The target was a Fur family transcriptional regulator (ferric uptake regulator) from Verrucomicrobiota.

Target sequence: MAYKTRQRDAIWQVVVSSDRPLTPLDICEQAGKSVEGIGIATVYRALKQMIAEGQVRHIDIPGVQPHYEAASRTHHHFFLCERCQRLFDLVGCLRGISSLLPDGFRMKRHEIVIYGDCESCVGKA

Starting nanobody, numbered sequentially along the chain: QVQLQESGGGLVQAGGSLRLSCAVSGISFRYFNAYWYRQAPGKQRELVAIIRGGNHQYYADSAKGRFTISRDNTKNTVYLQMDNLKPEDTAVYYCNARRFGKQYWGQGTQVTVSS

Backbone model:
Amino acid sequence: MAYKTRQRDAIWQVVVSSDRPLTPLDICEQAGKSVEGIGIATVYRALKQMIAEGQVRHIDIPGVQPHYEAASRTHHHFFLCERCQRLFDLVGCLRGISSLLPDGFRMKRHEIVIYGDCESCVGKA
Amino acid sequence: QVQLQESGGGLVQAGGSLRLSCAVSGISFRYFNAYWYRQAPGKQRELVAIIRGGNHQYYADSAKGRFTISRDNTKNTVYLQMDNLKPEDTAVYYCNARRFGKQYWGQGTQVTVSS
Repeated sequence: MAYKTRQRDAIWQVVVSSDRPLTPLDICEQAGKSVEGIGIATVYRALKQMIAEGQVRHIDIPGVQPHYEAASRTHHHFFLCERCQRLFDLVGCLRGISSLLPDGFRMKRHEIVIYGDCESCVGKA
Repeated sequence: QVQLQESGGGLVQAGGSLRLSCAVSGISFRYFNAYWYRQAPGKQRELVAIIRGGNHQYYADSAKGRFTISRDNTKNTVYLQMDNLKPEDTAVYYCNARRFGKQYWGQGTQVTVSS
């Protein structure tokens, strides 16, 4: 039981400390650096439980494998690198987004995904 | 050149308080996520607190209720206010900033809490 707790804690520490949303494979690789024996099935089970407990949010973008992040994040602005398929959180204020609305429309929420090449991929073939 | 420089460490009696600072130079810090880690002798480095863009905060269980992370974007500085310090908090404290796959570490500041 202590071993299972260490694996779950390692998975949580990877997710909560990450500067971007992660795939289950990303999480497995990173958590495996601190705790041996973490398999992908363990990662999926831990993520399912953490989502049910409200700790983790699933991010589903069409055509992209599922990503996961700590649920405490408040913004839904993302950048998807089309070359490496990494998803990045964007921070900042968007001025004038409500000006896109016709008169009489009321925005309840928004989500922005920007597509392109990340710094590591820019300028490569 | 990007540099992170921690300060504010020192010797304090149990129950006391310290405020750590992490001055960031060489980049505009406002869009980076900032982290405090600590490492006690013989232990692995552990996460203490995170402040993200939008001022969202996270605290490890060992820090909840006692530590407060904050940032001042005009001074390009991150802070860790540590209250009700315990001998178990004795460690080198490291500042870390991350964004878009890049990260930067400070050299650390020693915090020693005597009983």

All structures and effects on binding were computed, and none has been tested by experiment.

Of the starting nanobody and its Y58M mutant, the better predicted binder was the starting nanobody, by a wide margin. Its CDR2 residue Tyr58 had hydrogen-bonded to Trp12 and rested against Trp12 and Val16 on a target helix. Methionine offers neither ring nor hydroxyl, and the mutant could not be placed reliably.

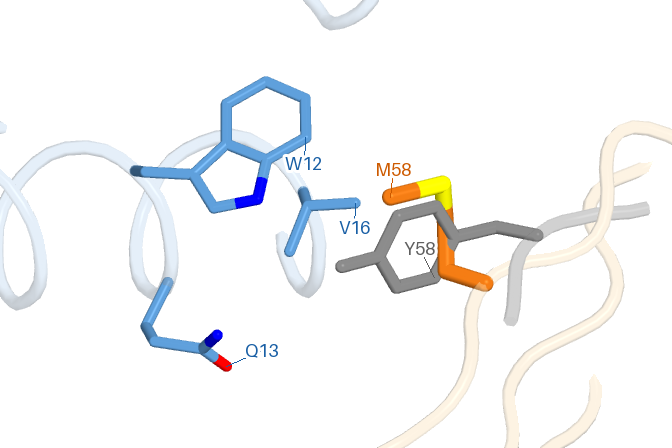
Y58M beside target Trp12, Gln13 and Val16, with the old side chain in gray, the new one in orange and target residues in blue. The close-ups each come from a single predicted structure, whose polar contacts are dashed; the discussion ignores those that don't recur across predictions.

Introduced into the same working design, Y58V produced a large loss in predicted binding. Again no dependable complex emerged. The failure of both a flexible and a short, branched side chain suggested that hydrophobicity alone could not replace tyrosine here.

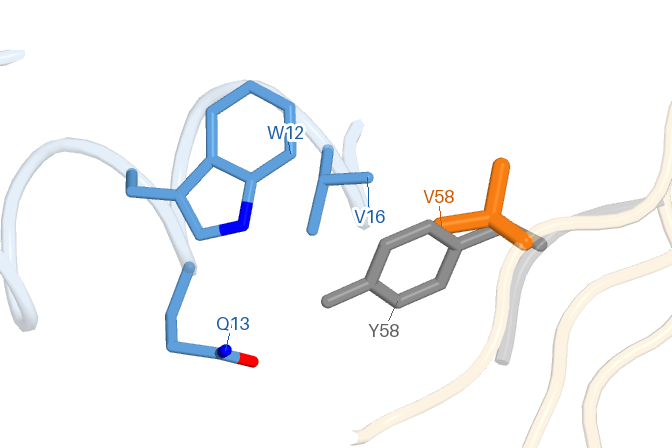
Y58V near target Trp12, Gln13 and Val16.

Against the target, the H56S mutant was predicted to perform better than the working design, and replaced it. His56 in CDR2 had hydrogen-bonded to the backbone of target Ser72, whereas serine only grazed the loop from Ser72 to Thr74. Binder Arg52 gained a hydrogen bond to Ser72, although binder Lys102 lost its salt bridge to target Glu119. The smaller residue may have let CDR2 settle against the loop.

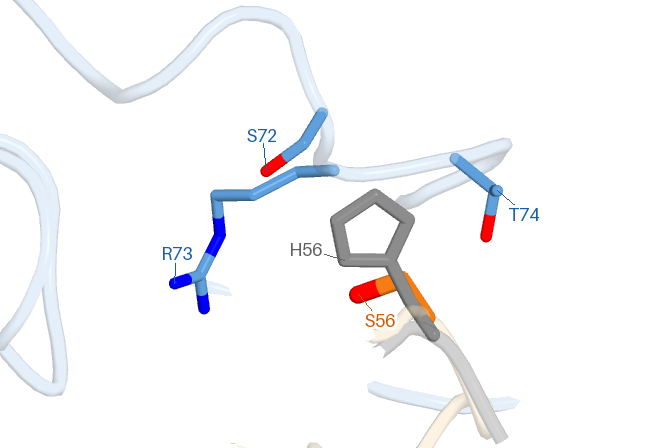
H56S beside target Ser72, Arg73 and Thr74.

With R52L in place, the target was expected to be engaged far worse than by the working design. Arg52 in CDR2 had hydrogen-bonded to target Ser72 and the Val16 backbone, while lying against the similarly charged Arg73. Leucine removed that repulsion but could make neither bond, and the binding mode became uncertain.

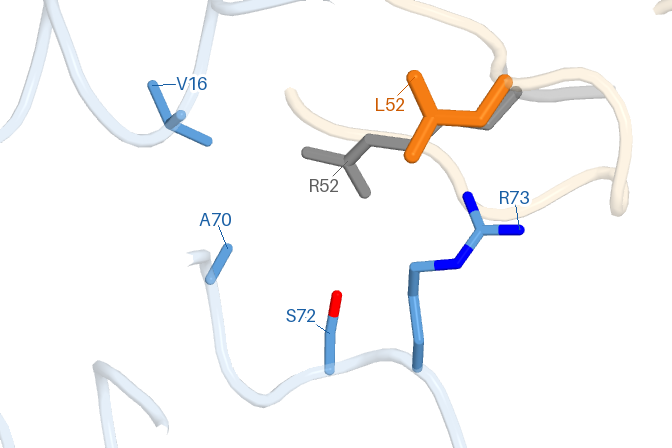
R52L among target Val16, Ala70, Ser72 and Arg73.

The R52W edit seemed to help predicted binding and was carried forward. Tryptophan also gave up both hydrogen bonds and the positive charge, but it lay against target Val16, Ala70, Ser72 and Arg73. Its broad ring probably filled a space that leucine was too small to span.

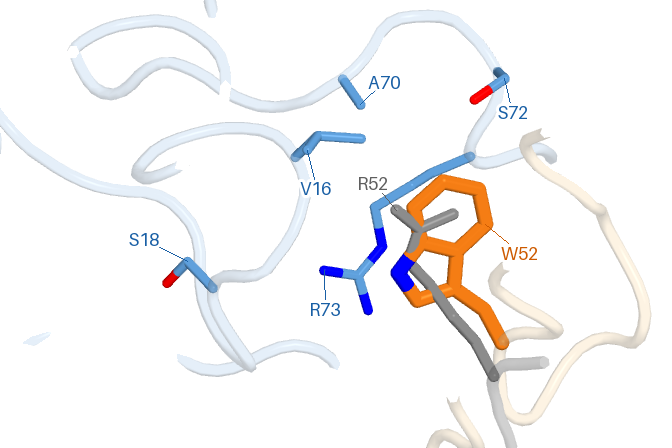
R52W among target Val16, Ser18, Ala70, Ser72 and Arg73.

G53N+S56L+F100W was strongly unfavorable for predicted binding. In the working design, Gly53 skimmed target Val91, Ser56 now hydrogen-bonded to the backbone of target Ser72 and Thr74, and Phe100 in CDR3 met target Phe88 while its backbone bonded to Asp19. All three replacements added bulk, but without a credible model of the complex, none could be singled out.

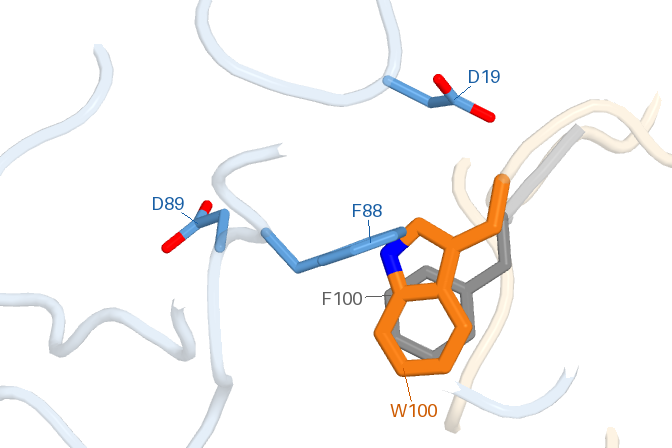
F100W, one of the three edits, near target Asp19, Phe88 and Asp89.

Between the Y35F mutant and the working design, the prediction favored the working design. Phenylalanine kept this CDR1 position against target Ser17 but lacked the hydroxyl that had bonded to its backbone, and binder Trp52 lost contact with target Val16. A wholly nonpolar ring may have been a poor neighbor for the polar backbone.

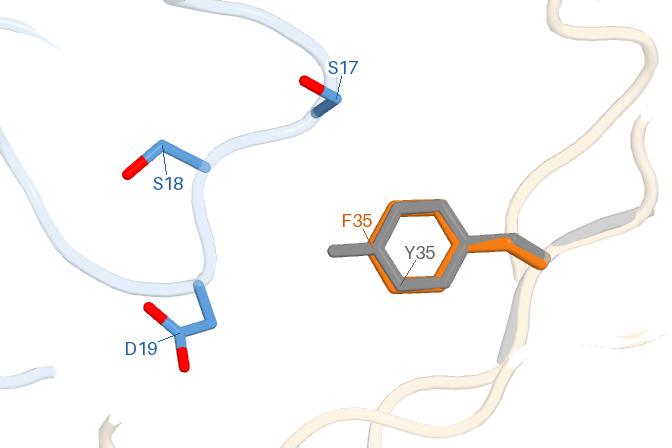
Y35F beside target Ser17, Ser18 and Asp19.

Introduced into the working design, N33I produced no net change in predicted binding and was not kept. Asn33 in CDR1 had only brushed target Asp19 and Arg73. Isoleucine made fuller contact with Asp19, but binder Trp52 lost touch with target Val16, and the two effects may have cancelled.

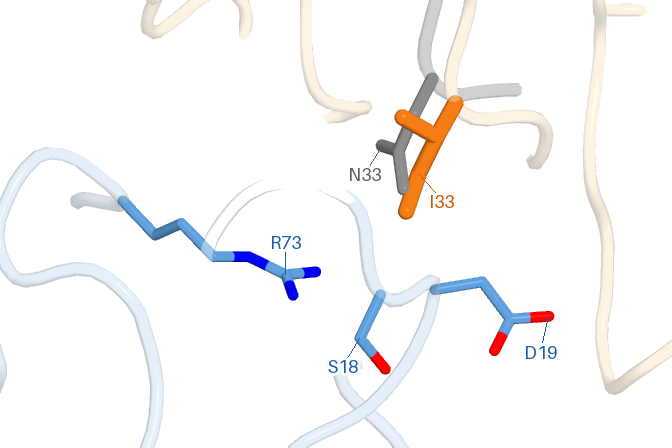
N33I near target Ser18, Asp19 and Arg73.

The G53T+G54E+R98K mutant outperformed the working design in the prediction and took its place. The two CDR2 glycines had scarcely reached the target. Thr53 now rested on target Val91, while Glu54 formed a salt bridge with target Arg73 and lay along Thr74 and His76. In CDR3, Lys98 preserved the arginine's hydrogen bond to the target's Ser17 backbone. The added surface and complementary charge plausibly outweighed a lost contact between binder Trp52 and target Ser72, though no edit could be credited alone.

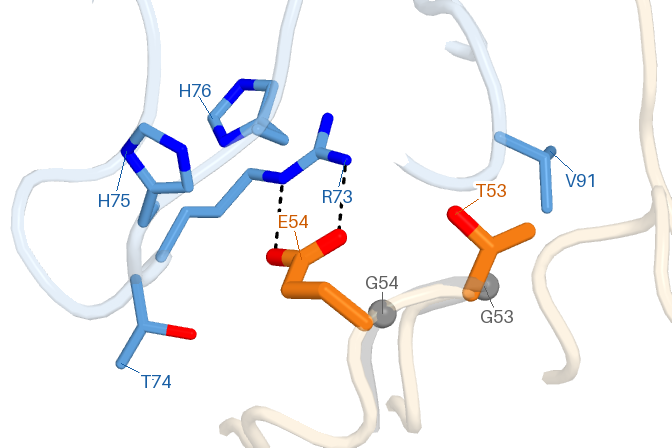
G53T and G54E beside target Arg73, Thr74, His75, His76 and Val91.

With R99Y in place, the modeled binding was weaker than that of the working design. Both side chains at this CDR3 position made only glancing contact with target Asp19. Elsewhere, binder Tyr35, Lys98 and Lys102 gained contacts, but the backbone of binder Phe100 lost its hydrogen bond to Asp19. That loss, or the removal of a positive charge near the aspartate, may have mattered more.

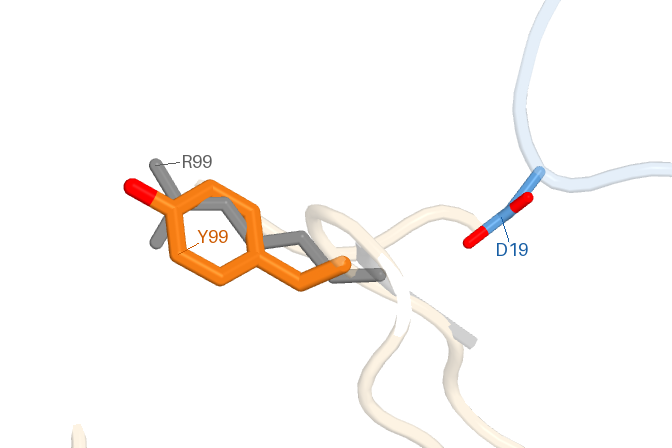
R99Y next to target Asp19.

Y31G+E54I+Y58Q appeared to hurt predicted binding severely. The edits removed the side chain that Tyr31 in CDR1 had laid against target Val91, the charge paired with target Arg73, and the ring at target Trp12. No trustworthy pose remained. Given the earlier mutants, losing Tyr58 might have been enough, but its share was not isolated.

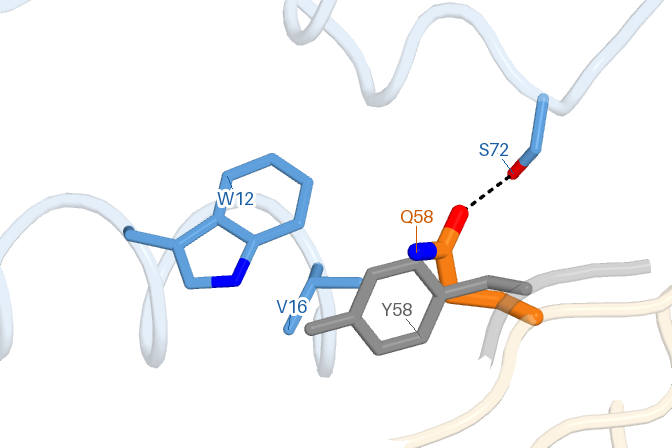
Y58Q, one of the three edits, near target Trp12, Val16 and Ser72.

Y31F+S56R+K102V was unfavorable for binding in the model. Phe31 maintained contact with target Val91, and Val102, like the lysine before it, was marginal to target Asp19. Arg56 bonded to the target's Ser72 backbone but gave up the serine's contacts with Arg73 and Thr74, including a hydrogen bond to the Thr74 backbone. A long, positive side chain near Arg73 was a plausible, though unproven, cause.

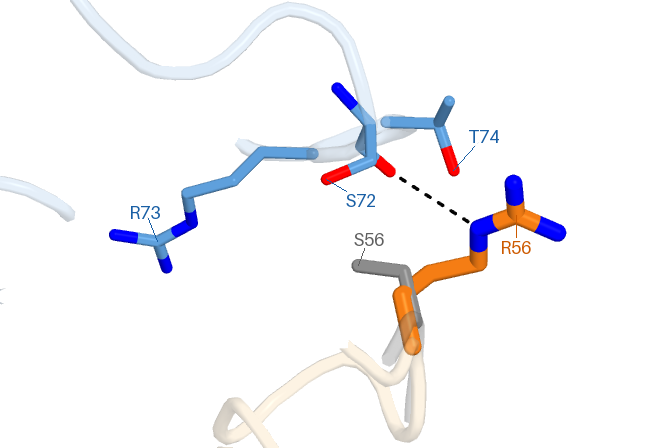
S56R, one of the three edits, beside target Ser72, Arg73 and Thr74.

Compared with the Y31F+E54G+Y58H mutant, the working design was by far the better predicted binder. Phe31 still met target Val91, but Gly54 made no consistent contact, forfeiting the salt bridge to target Arg73. His58 stayed against target Trp12 and Val16 without the tyrosine's hydrogen bond. Either loss could have contributed, and contacts regained by binder Trp52 and Lys102 evidently did not compensate.

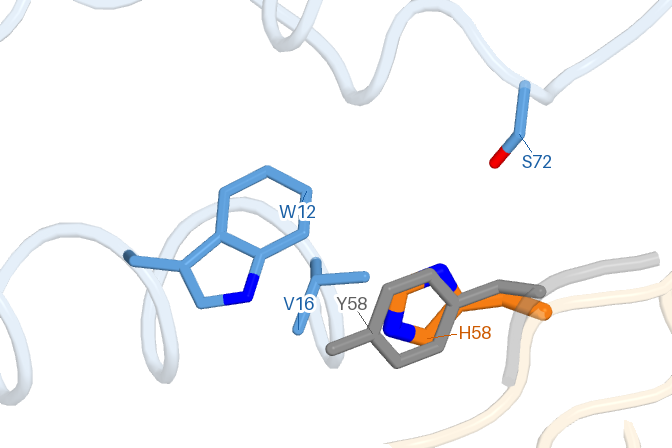
Y58H, one of the three edits, near target Trp12, Val16 and Ser72.

Introduced alone, Y31K left predicted binding essentially unchanged, and Tyr31 was retained. Lysine lay against target Val91 as tyrosine had, presumably through its aliphatic stem, so this contact did not appear to need an aromatic ring.

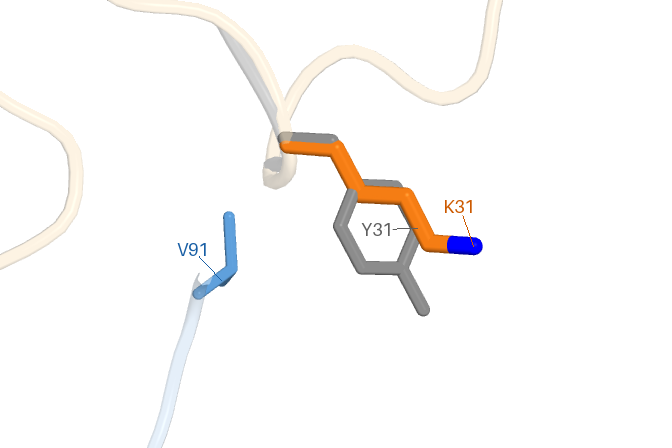
Y31K next to target Val91.

Against the target, the Y31W+Y35W+S56E mutant was expected to perform far worse than the working design. Trp31 kept the contact with target Val91, Trp35 kept the bond to the target's Ser17 backbone and also reached Asp19, and Glu56 formed a salt bridge with target Arg73 and a hydrogen bond to Thr74. Binder Trp52, however, lost contact with target Ala70. These mostly favorable contacts did not explain the result, although three larger side chains may have crowded the interface.

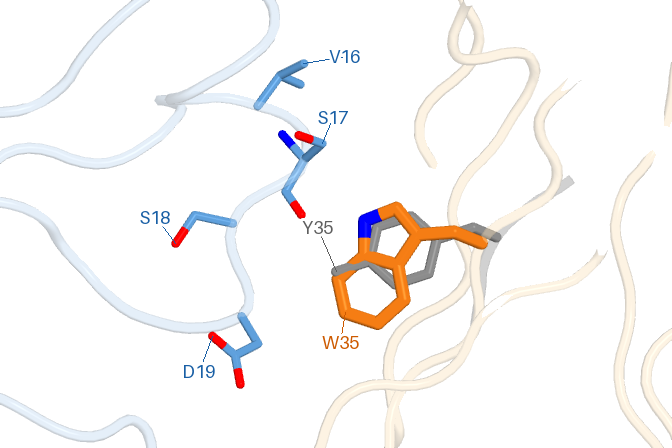
Y35W, one of the three edits, beside target Val16, Ser17, Ser18 and Asp19.

With Y35H in place, the target was predicted to be engaged about as well as by the working design, which stayed unchanged. Histidine touched target Ser17 without bonding to its backbone, so that bond was apparently dispensable. Unlike phenylalanine, histidine is polar, and binder Trp52 stayed against target Val16; either difference might account for its being tolerated.

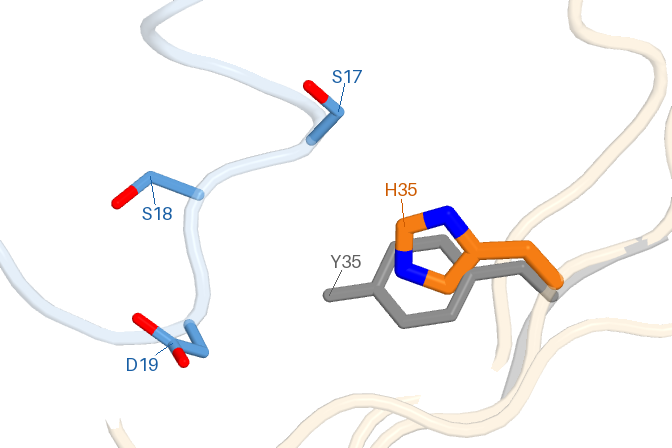
Y35H beside target Ser17, Ser18 and Asp19.

The E54D edit seemed to hurt predicted binding. Aspartate kept the salt bridge to target Arg73 and added hydrogen bonds to Thr74, but no longer lay along Thr74 and His76 as glutamate had. Binder Ser56 also lost its hold on Thr74. Charge alone was therefore insufficient, and the extra methylene of glutamate probably allowed both binder residues to fit the loop.

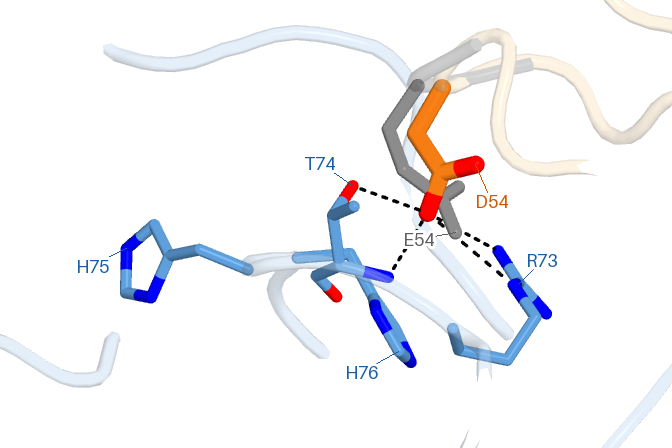
E54D beside target Arg73, Thr74, His75 and His76.

G101R was computed to be unfavorable for binding. The backbone at this CDR3 position still hydrogen-bonded to target Asp19, but the new side chain brought a positive charge close to target Arg86, a likely source of repulsion. Meanwhile, the bond to the target's Thr74 backbone passed from binder Ser56 to Glu54.

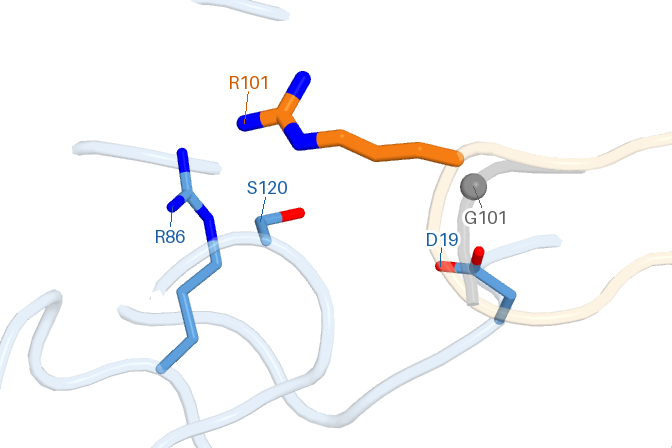
G101R near target Asp19, Arg86 and Ser120.

The best design overall carried R52W+G53T+G54E+S56 in CDR2, the serine having come from H56S, together with R98K in CDR3. Its interface was modeled with confidence, and it was predicted to bind far better than the starting nanobody.

Final sequence: QVQLQESGGGLVQAGGSLRLSCAVSGISFRYFNAYWYRQAPGKQRELVAIIWTENSQYYADSAKGRFTISRDNTKNTVYLQMDNLKPEDTAVYYCNAKRFGKQYWGQGTQVTVSS

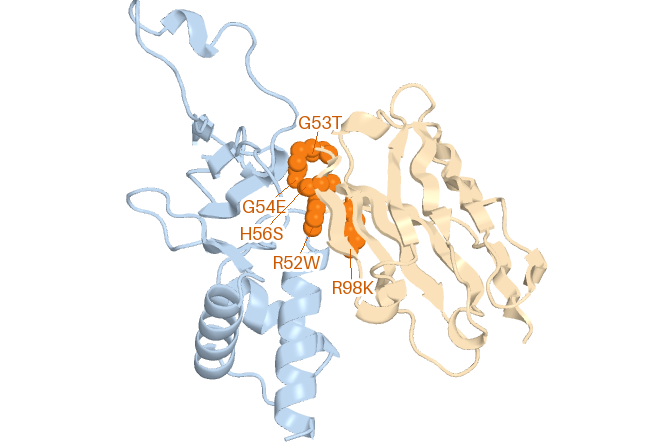
The final complex, with the target in pale blue, the binder in pale orange and the side chains that differ from the start as orange spheres.

The predictions favored a binder whose CDR2 bridged the target's helix and its loop from Ser72 to His76. On the helix side, they favored Tyr58 against target Trp12 and Val16, Ile50 beside Val16, and a broad tryptophan ring at position 52 spanning target Val16, Ala70 and Arg73. Along the loop, they favored a small serine at 56 and a glutamate at 54, able both to pair with target Arg73 and to lie along Thr74 and His76, accompanied by Thr53 against Val91. A polar ring at 35 and Lys98 met target Ser17, while the backbones of Phe100 and Gly101 held target Asp19 and the Phe100 ring met Phe88. Binder position 31 accepted tyrosine or lysine. The predictions weighed against replacing Tyr58 or shortening Glu54, and against leucine at 52, phenylalanine at 35, tyrosine at 99 and arginine at 101. Larger residues at 56 were also disfavored, although apart from the original histidine they were examined only alongside other edits.